Interviewer: A lone arginine sits among lysines on the helical face of our target, the small subunit of bacterial exodeoxyribonuclease 7. The target sequence is: MTKKKQVSSFEQNLKRLEEISEKLESEEIGLDDAIELFEKGVKLSKSCLATLKNAELKITELKKDLSDFSDDEDDELDE

The binder is an antibody Fv, numbered sequentially along each chain, and starts as: VH: EVQLVESGGGLVQPGGSLRLSCAASGFTIKFYDIHWVRQAPGKGLEWVAATDALLSYTTYADSVKGRFTISADTSKNTAYLQMNSLRAEDTAVYYCAREMKGVPNAFEYWGQGTLVTVSS VL: DIQMTQSPSSLSASVGDRVTITCRASQSIVDALAWYQQKPGKAPKLLIYSASSLQSGVPSRFSGSRSGTDFTLTISSLQPEDFATYYCQQGFGIPTFGQGTKVEIK

Structure prediction before any mutation:
């Protein structure tokens, strides 16, 4: 009966990526700081992509389970 | 040479407060996530908190949420862990660790730890 | 939270033995798995990151592998300096550690 807690790190990493993008657009940033920010952005993007891949796999399994059970219409309201 | 040095540990009564410091040298904490990990005597490792000083983001383990506050002072190249409402189960060696560049939540460098004892 | 179930909790082995330690994640963590070595009174030391990548300065007798949610640390030929406690740790979500495996040299 264990419920898996949603990992909030995905939403946090998206916000961190948004803030990195804003800082990189700043005329105040130096080259060394820009390189460090870009590297952090690549790391966060890889983490986000991994989370999306896991979510895609889980959704595929759930759609398969739902299809085996019935033809109900509840799937279209969540998009 | 990359180095992390924890300080501020000691004996404190339950309900008390303590502030730990993690002084960094050989790198600038501005661009690294800094973590606190603790280990109760004779027990395993437990992650406690993380800070991203550049973006001012913090994350906490459920066991310490609301009682502990992680922070960083980039001008002093130092991270802090403010611990309030301490309990006996908070007794541990507290390590600070630097997250590896390019690999989320992999801890490449560690300090030697500072002991916190919460006892009557 | 993602639970890491590490086994065995302890083992004894002789110098030269092949030693295998396993961790299972309670859900997919892709390859976000690190292995640490800790000797008494010392901080942990990173051995393996991203499931199979060897950290700089770590002897090549250490290796890591992944099969689904099962992860393995292997020491191909145990040396006297390898007696220690080993921890796995997932970095996919909020970090969590396995319970540790104490390796004793006979």
């Amino acid at each position: 009966m264990t419920k898996k807690k949603q990992v909030s790190s995905f939403e946090q990493n998206l916000k961190r990526l948004e803030e990195i993008s804003e800082k990189l657009e700043s005329e105040e940033i130096g080259l060394d700081d820009a390189i460090e920010l870009f590297e952090k952005g690549v790391k966060l993007s890889k983490s986000c992509l991994a989370t999306l891949k896991n979510a895609e796999l889980k959704i595929t399994e759930l759609k398969k389970d739902l299809s085996d059970f019935s033809d109900d219409e509840d799937d279209e309201l969540d998009e | 040479e990359v180095q992390l040095v924890e300080s501020g540990g000691g004996l404190v009564q339950p309900g008390g407060s303590l502030r730990l410091s993690c002084a960094a040298s050989g790198f600038t904490i501005k661009f690294y996530d800094i973590h606190w990990v603790r280990q109760a005597p004779g027990k395993g490792l437990e992650w406690v908190a993380a800070t991203d000083a550049l973006l001012s983001y913090t994350t906490y383990a459920d066991s310490v949420k609301g009682r502990f506050t992680i922070s960083a002072d980039t001008s002093k190249n130092t991270a802090y862990l403010q611990m309030n409402s301490l309990r006996a189960e908070d007794t541990a060696v507290y390590y600070c660790a630097r997250e590896m560049k390019g690999v989320p939540n992999a801890f490449e460098y560690w300090g030697q730890g500072t002991l916190v004892t919460v006892s009557s | 939270d993602i639970q890491m179930t590490q086994s065995p909790s302890s083992l004894s082995a002789s110098v030269g033995d092949r030693v295998t330690i396993t961790c299972r994640a309670s859900q997919s963590i892709v390859d976000a798995l690190a292995w640490y070595q800790q000797k008494p009174g010392k901080a942990p030391k990173l051995l393996i990151y991203s499931a199979s990548s060897l950290q700089s300065g770590v002897p090549s007798r250490f290796s890591g592998s992944r099969s689904g949610t099962d992860f393995t640390l292997t020491i191909s030929s145990l040396q006297p300096e390898d007696f220690a406690t080993y921890y796995c740790q997932q970095g996919f979500g909020i970090p969590t550690f396995g319970q540790g495996t104490k390796v004793e040299i006979k």

What are the outcomes based on?

Designer: Structures and binding outcomes alike are computed estimates, and none has been measured.

Interviewer: In the first trial, does binding get better or worse with heavy-chain D52W and P104W?

Designer: Worse, the prediction says. Asp52 in CDR-H2 forms salt bridges with target Arg16 and Lys40, and Pro104 in CDR-H3 rests against target Lys43. Tryptophan removes the charge and adds bulk at both positions, but the variant cannot be placed reliably, so the cause is uncertain.

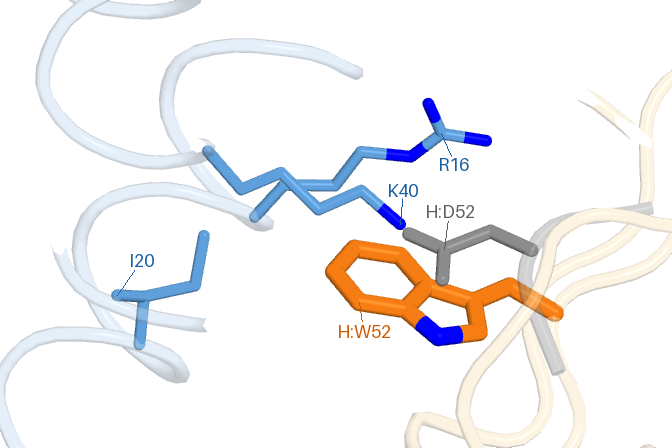
Heavy-chain D52W, with the old side chain gray, the new one orange, and target Arg16, Ile20 and Lys40 blue. In every panel, a dashed line is a polar contact in that particular model; the text follows the consensus of the predictions, so the two can differ.

Interviewer: What happens if we go with heavy-chain Y57D and E99D?

Designer: Predicted binding weakens. Tyr57 in CDR-H2 lies across target Gln12, Lys15, Arg16 and Glu19, while Glu99 in CDR-H3 pairs with target Lys43. No dependable pose emerges, but aspartate may be too small to replace the ring and too short to reach the lysine.

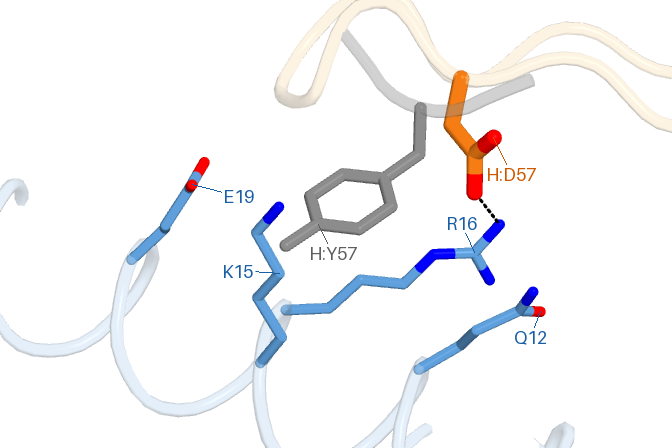
Heavy-chain Y57D with target Gln12, Lys15, Arg16 and Glu19.

Interviewer: How does heavy-chain F31H with Y57R fare against the baseline?

Designer: It fares worse in the model, with its placement unresolved. Phe31 in CDR-H1 leans on target Asp33 and Glu36. Arginine at 57 could be repelled by target Lys15 and Arg16, though the changes cannot be separated.

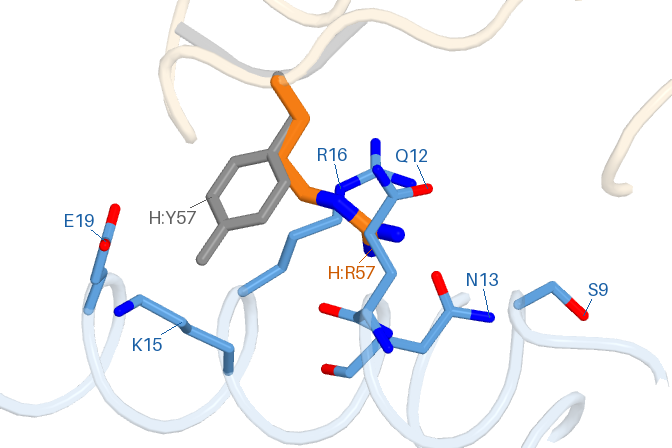
Heavy-chain Y57R, laid onto the earlier pose, near target Gln12, Lys15, Arg16 and Glu19.

Interviewer: Suppose we introduce heavy-chain L55M and light-chain F92M?

Designer: Binding is expected to weaken. Leu55 in CDR-H2 nestles against target Arg16, Glu19, Ile20 and Lys23, and Phe92 in CDR-L3 covers target Ala50, Thr51 and Asn54. Flexible methionines may fit less snugly, but there is no trustworthy pose to check.

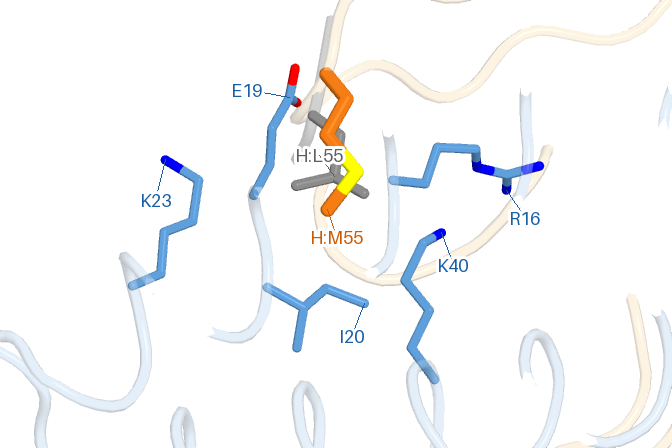
Heavy-chain L55M with target Arg16, Glu19, Ile20, Lys23 and Lys40.

Interviewer: Are heavy-chain D52K and Y57N expected to increase affinity?

Designer: No; a large decrease is expected. The pose is uncertain, but lysine would put a positive charge where Asp52 paired with target Arg16 and Lys40, and asparagine gives up the broad ring at 57.

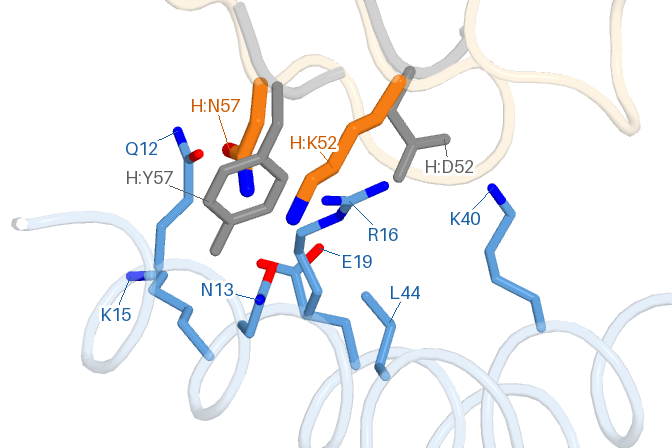
Heavy-chain D52K and Y57N, laid onto the earlier pose, near target Gln12, Arg16 and Lys40.

Interviewer: Is binding better or worse with heavy-chain F31Y and light-chain V30L?

Designer: Better, as predicted, and both enter the baseline. Tyr31 keeps the ring's packing and adds a hydrogen bond to target Asp33. In CDR-L1, Val30 only grazed target Ala50 and Asn54, whereas the longer leucine settles against them and Lys53. Either change could account for the gain.

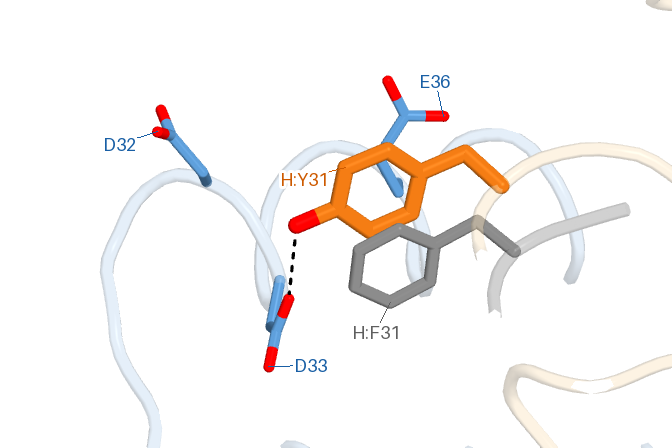
Heavy-chain F31Y with target Asp32, Asp33 and Glu36.

Interviewer: What happens with heavy-chain D52L, L54N and Y57R, plus light-chain S28H?

Designer: Modelled binding gets much weaker, with no settled pose. The changes remove Asp52's charge, Tyr57's ring, the CDR-H2 leucine that touches target Glu36, Leu37 and Lys40, and the CDR-L1 serine that hydrogen-bonds to target Asn54. No single cause stands out.

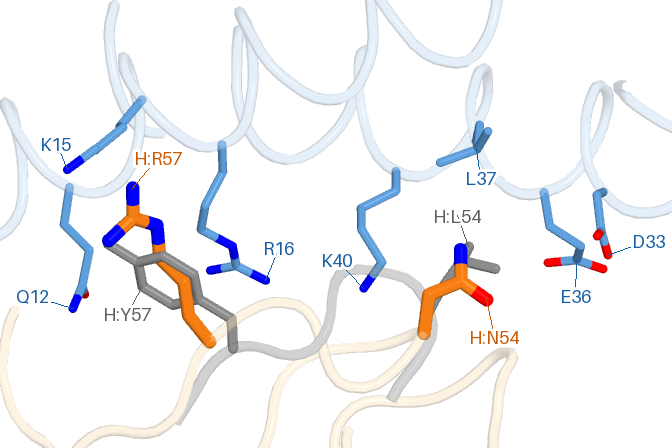
Heavy-chain L54N and Y57R, laid onto the earlier pose, near target Gln12, Arg16, Leu37 and Lys40.

Interviewer: How does the variant with heavy-chain L54N, L55W, E99Y and G102E fare?

Designer: Far worse by prediction, and its position is unclear. Asparagine is a polar neighbor for target Leu37, tryptophan may crowd target Ile20, and tyrosine cannot keep the salt bridge to target Lys43. Gly102 in CDR-H3 only skimmed that lysine, so the glutamate's effect is hard to judge.

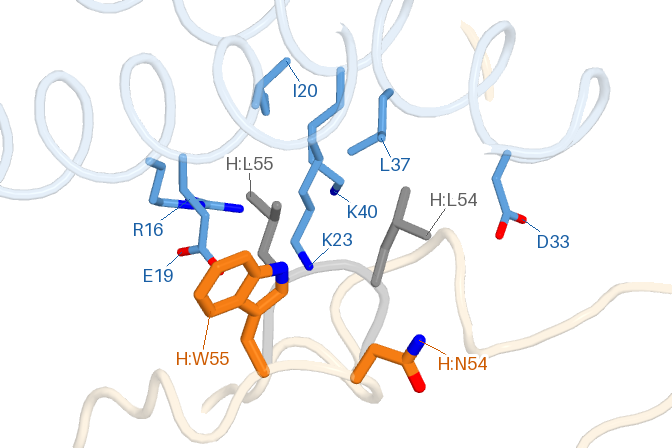
Heavy-chain L55W and L54N, laid onto the earlier pose, near target Ile20, Lys23, Leu37 and Lys40.

Interviewer: Suppose we make light-chain F92L and I94F?

Designer: Binding is predicted to improve, and both are kept. Leu92 retains only target Ala50, but Phe94 in CDR-L3 reaches target Ser8 and Ser9, where isoleucine had no lasting contact. Light-chain Leu30 slips off target Asn54, while heavy-chain Tyr57 and Thr59 gain hydrogen bonds to the target's Lys15 backbone and Gln12. The new ring's reach may help, though it is not tested alone.

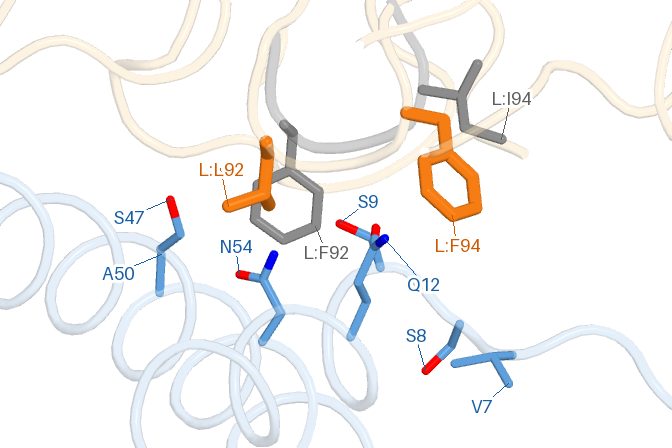
Light-chain F92L and I94F with target Ser8, Ser9, Ala50 and Asn54.

Interviewer: Should heavy-chain D52Y and L55W raise affinity?

Designer: No; a steep fall is expected. Asp52's salt bridges go, and a bulky ring replaces Leu55 beside target Ile20. Lost charge and crowding are both plausible, but the model offers no firm arrangement.

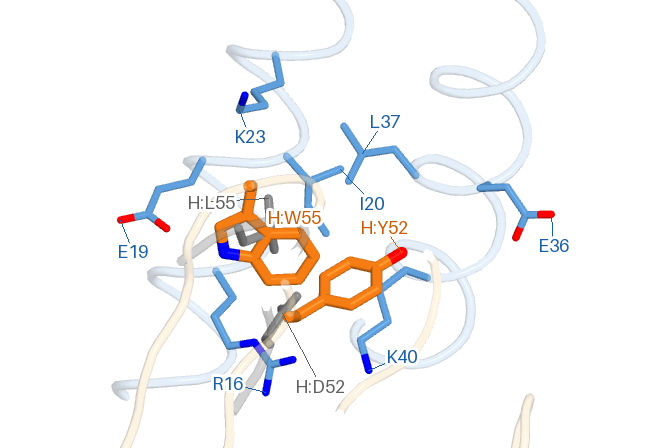
Heavy-chain L55W and D52Y with target Arg16, Ile20, Leu37 and Lys40.

Interviewer: Better or worse with heavy-chain L55F and P104F?

Designer: Worse, the model suggests. Phe55 keeps target Glu19, Ile20 and Lys23 but loses Arg16, Leu37 and Lys40, and Phe104 merely brushes target Lys43 and Lys46. Heavy-chain Leu54 also shifts from target Glu36 and Leu37 to Lys23. Despite some new contacts elsewhere, the rings seem to fit less well.

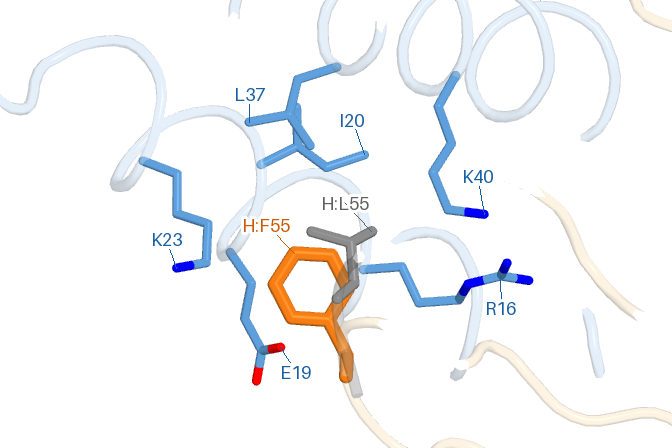
Heavy-chain L55F with target Arg16, Glu19, Ile20, Lys23, Leu37 and Lys40.

Interviewer: What happens with heavy-chain D33N alone?

Designer: Predicted binding drops sharply, and no reliable pose remains. This CDR-H1 aspartate forms salt bridges with target Arg16 and Lys40. Asparagine is nearly the same shape but neutral, which points to the charge as what matters.

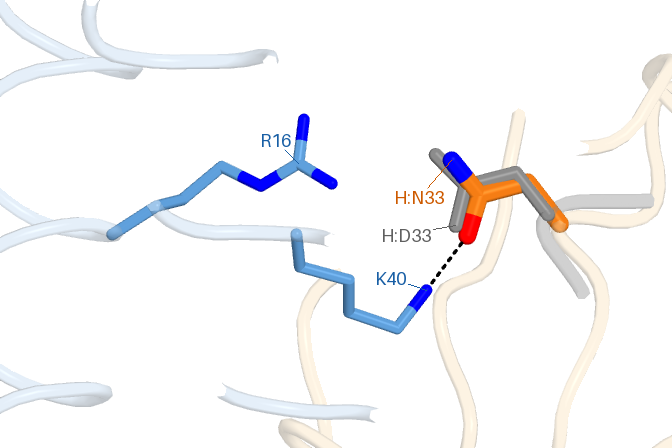
Heavy-chain D33N with target Arg16 and Lys40.

Interviewer: How does heavy-chain Y57F compare with the baseline?

Designer: About equally in the model, so Tyr57 stays. Phenylalanine loses the hydrogen bond to the backbone of target Lys15 but still lies against Lys15 and Arg16. The ring apparently matters more than its hydroxyl.

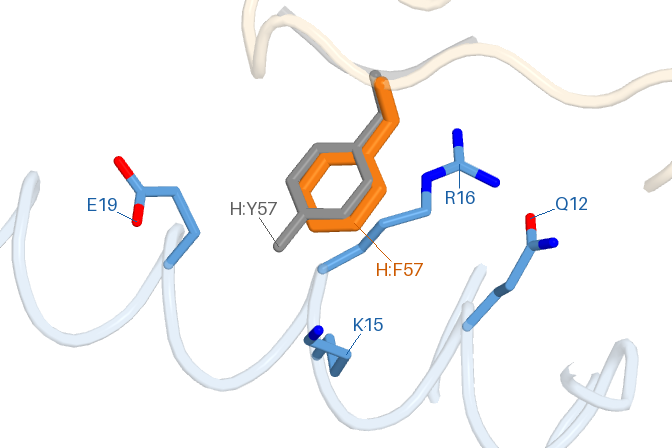
Heavy-chain Y57F with target Gln12, Lys15, Arg16 and Glu19.

Interviewer: Suppose heavy-chain G102T goes in?

Designer: Binding is expected to improve, and it joins the baseline. Like glycine, threonine hardly meets target Lys43, although light-chain Leu30 regains target Asn54. The local contacts do not explain the gain; threonine might stiffen CDR-H3.

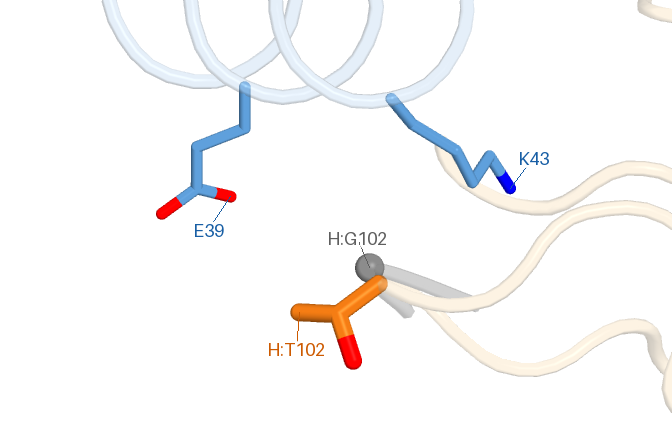
Heavy-chain G102T with target Glu39 and Lys43.

Interviewer: Are heavy-chain Y31H and light-chain G93A expected to increase affinity?

Designer: No; little change is expected, and neither is kept. His31 hydrogen-bonds to target Glu36 instead of Asp33, and heavy-chain Lys30 loses its salt bridge to that aspartate. Ala93 in CDR-L3, like glycine, only grazes target Ser9. Either polar ring seems acceptable at 31.

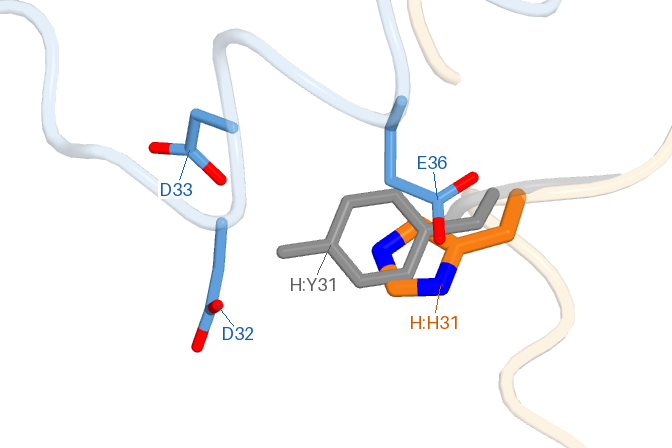
Heavy-chain Y31H with target Asp32, Asp33 and Glu36.

Interviewer: Is heavy-chain Y57F better or worse on the baseline that includes Thr102?

Designer: Neither, by prediction, so the baseline stands. Tyrosine here touches target Gln12 and Arg16, and phenylalanine adds Lys15. Again the hydroxyl looks dispensable.

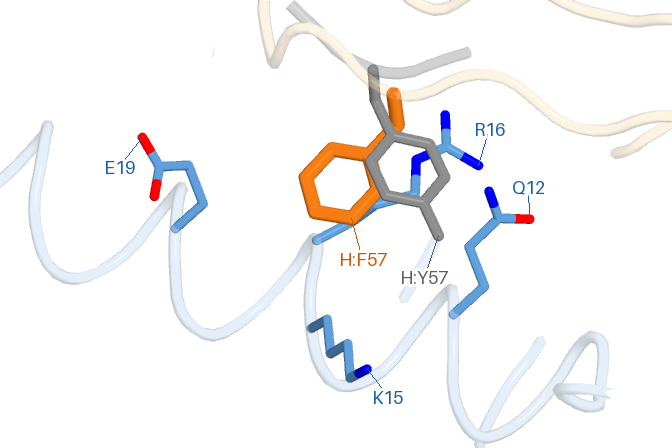
Heavy-chain Y57F with target Gln12, Lys15, Arg16 and Glu19.

Interviewer: What happens with heavy-chain L54M, Y57F and P104V, plus light-chain F94W?

Designer: Computed binding improves, and all are kept. Met54 holds target Leu37 but gives up Glu36 and Lys40, and Phe57 adds target Lys15. Val104 adds target Leu44 to proline's contacts with Lys43 and Ser47, while the larger Trp94 extends from target Ser8 and Ser9 to Gln12. Y57F was neutral alone, so the gain probably involves the others.

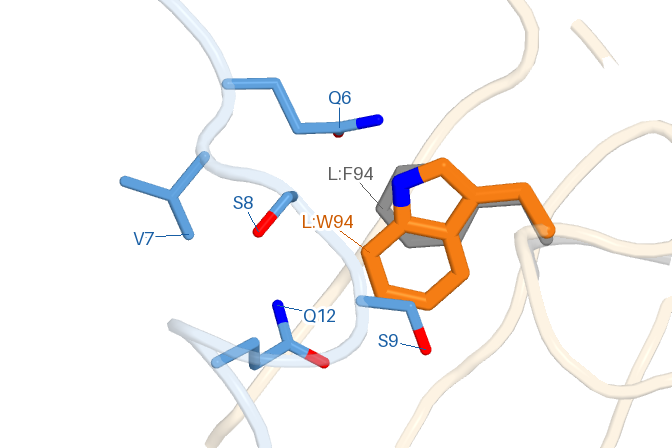
Light-chain F94W with target Gln6, Val7, Ser8, Ser9 and Gln12.

Interviewer: Which design comes out best overall?

Designer: That last one, predicted to bind far better than the start, with a confidently modelled interface. It carries heavy-chain F31Y, L54M, Y57F, G102T and P104V, and light-chain V30L, F92L and I94W: VH: EVQLVESGGGLVQPGGSLRLSCAASGFTIKYYDIHWVRQAPGKGLEWVAATDAMLSFTTYADSVKGRFTISADTSKNTAYLQMNSLRAEDTAVYYCAREMKTVVNAFEYWGQGTLVTVSS VL: DIQMTQSPSSLSASVGDRVTITCRASQSILDALAWYQQKPGKAPKLLIYSASSLQSGVPSRFSGSRSGTDFTLTISSLQPEDFATYYCQQGLGWPTFGQGTKVEIK

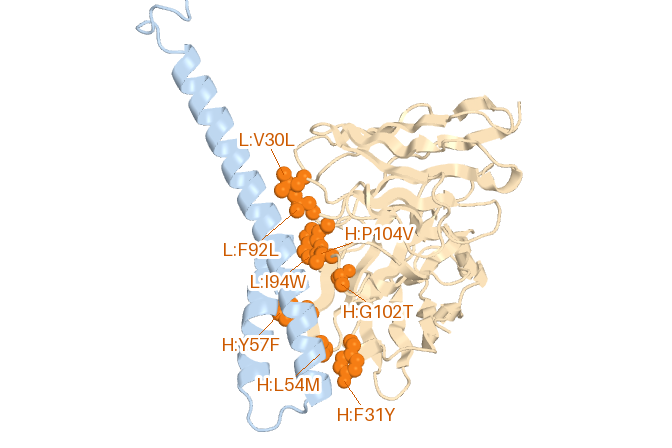
The final complex, with the target pale blue, the binder pale orange, and side chains that differ from the start as orange spheres.

Interviewer: So what does this target want from a binder?

Designer: The predictions favor negative charge facing target Arg16 and Lys40, supplied by heavy-chain Asp33 and Asp52, with the clearest evidence for Asp33. The best design also keeps heavy-chain Glu99 against target Lys43, and heavy-chain Lys30 and Lys101 against the acidic patch of target Asp33, Glu36 and Glu39.

Around those charges, they favor heavy-chain leucine at 55, an aromatic ring at 57, a hydrogen-bonding ring at 31, threonine at 102 and moderate nonpolar side chains at 54 and 104. On the light chain, they favor leucines at 30 and 92 near target Ala50 and a large aromatic at 94, with Ser28 still bonded to target Asn54.

Above all, avoid neutralizing heavy-chain Asp33. Replacing heavy-chain Asp52, putting large rings at 55 or 104, or swapping the ring at 57 for a polar or charged side chain also accompanies weaker predicted binding, though always alongside other changes.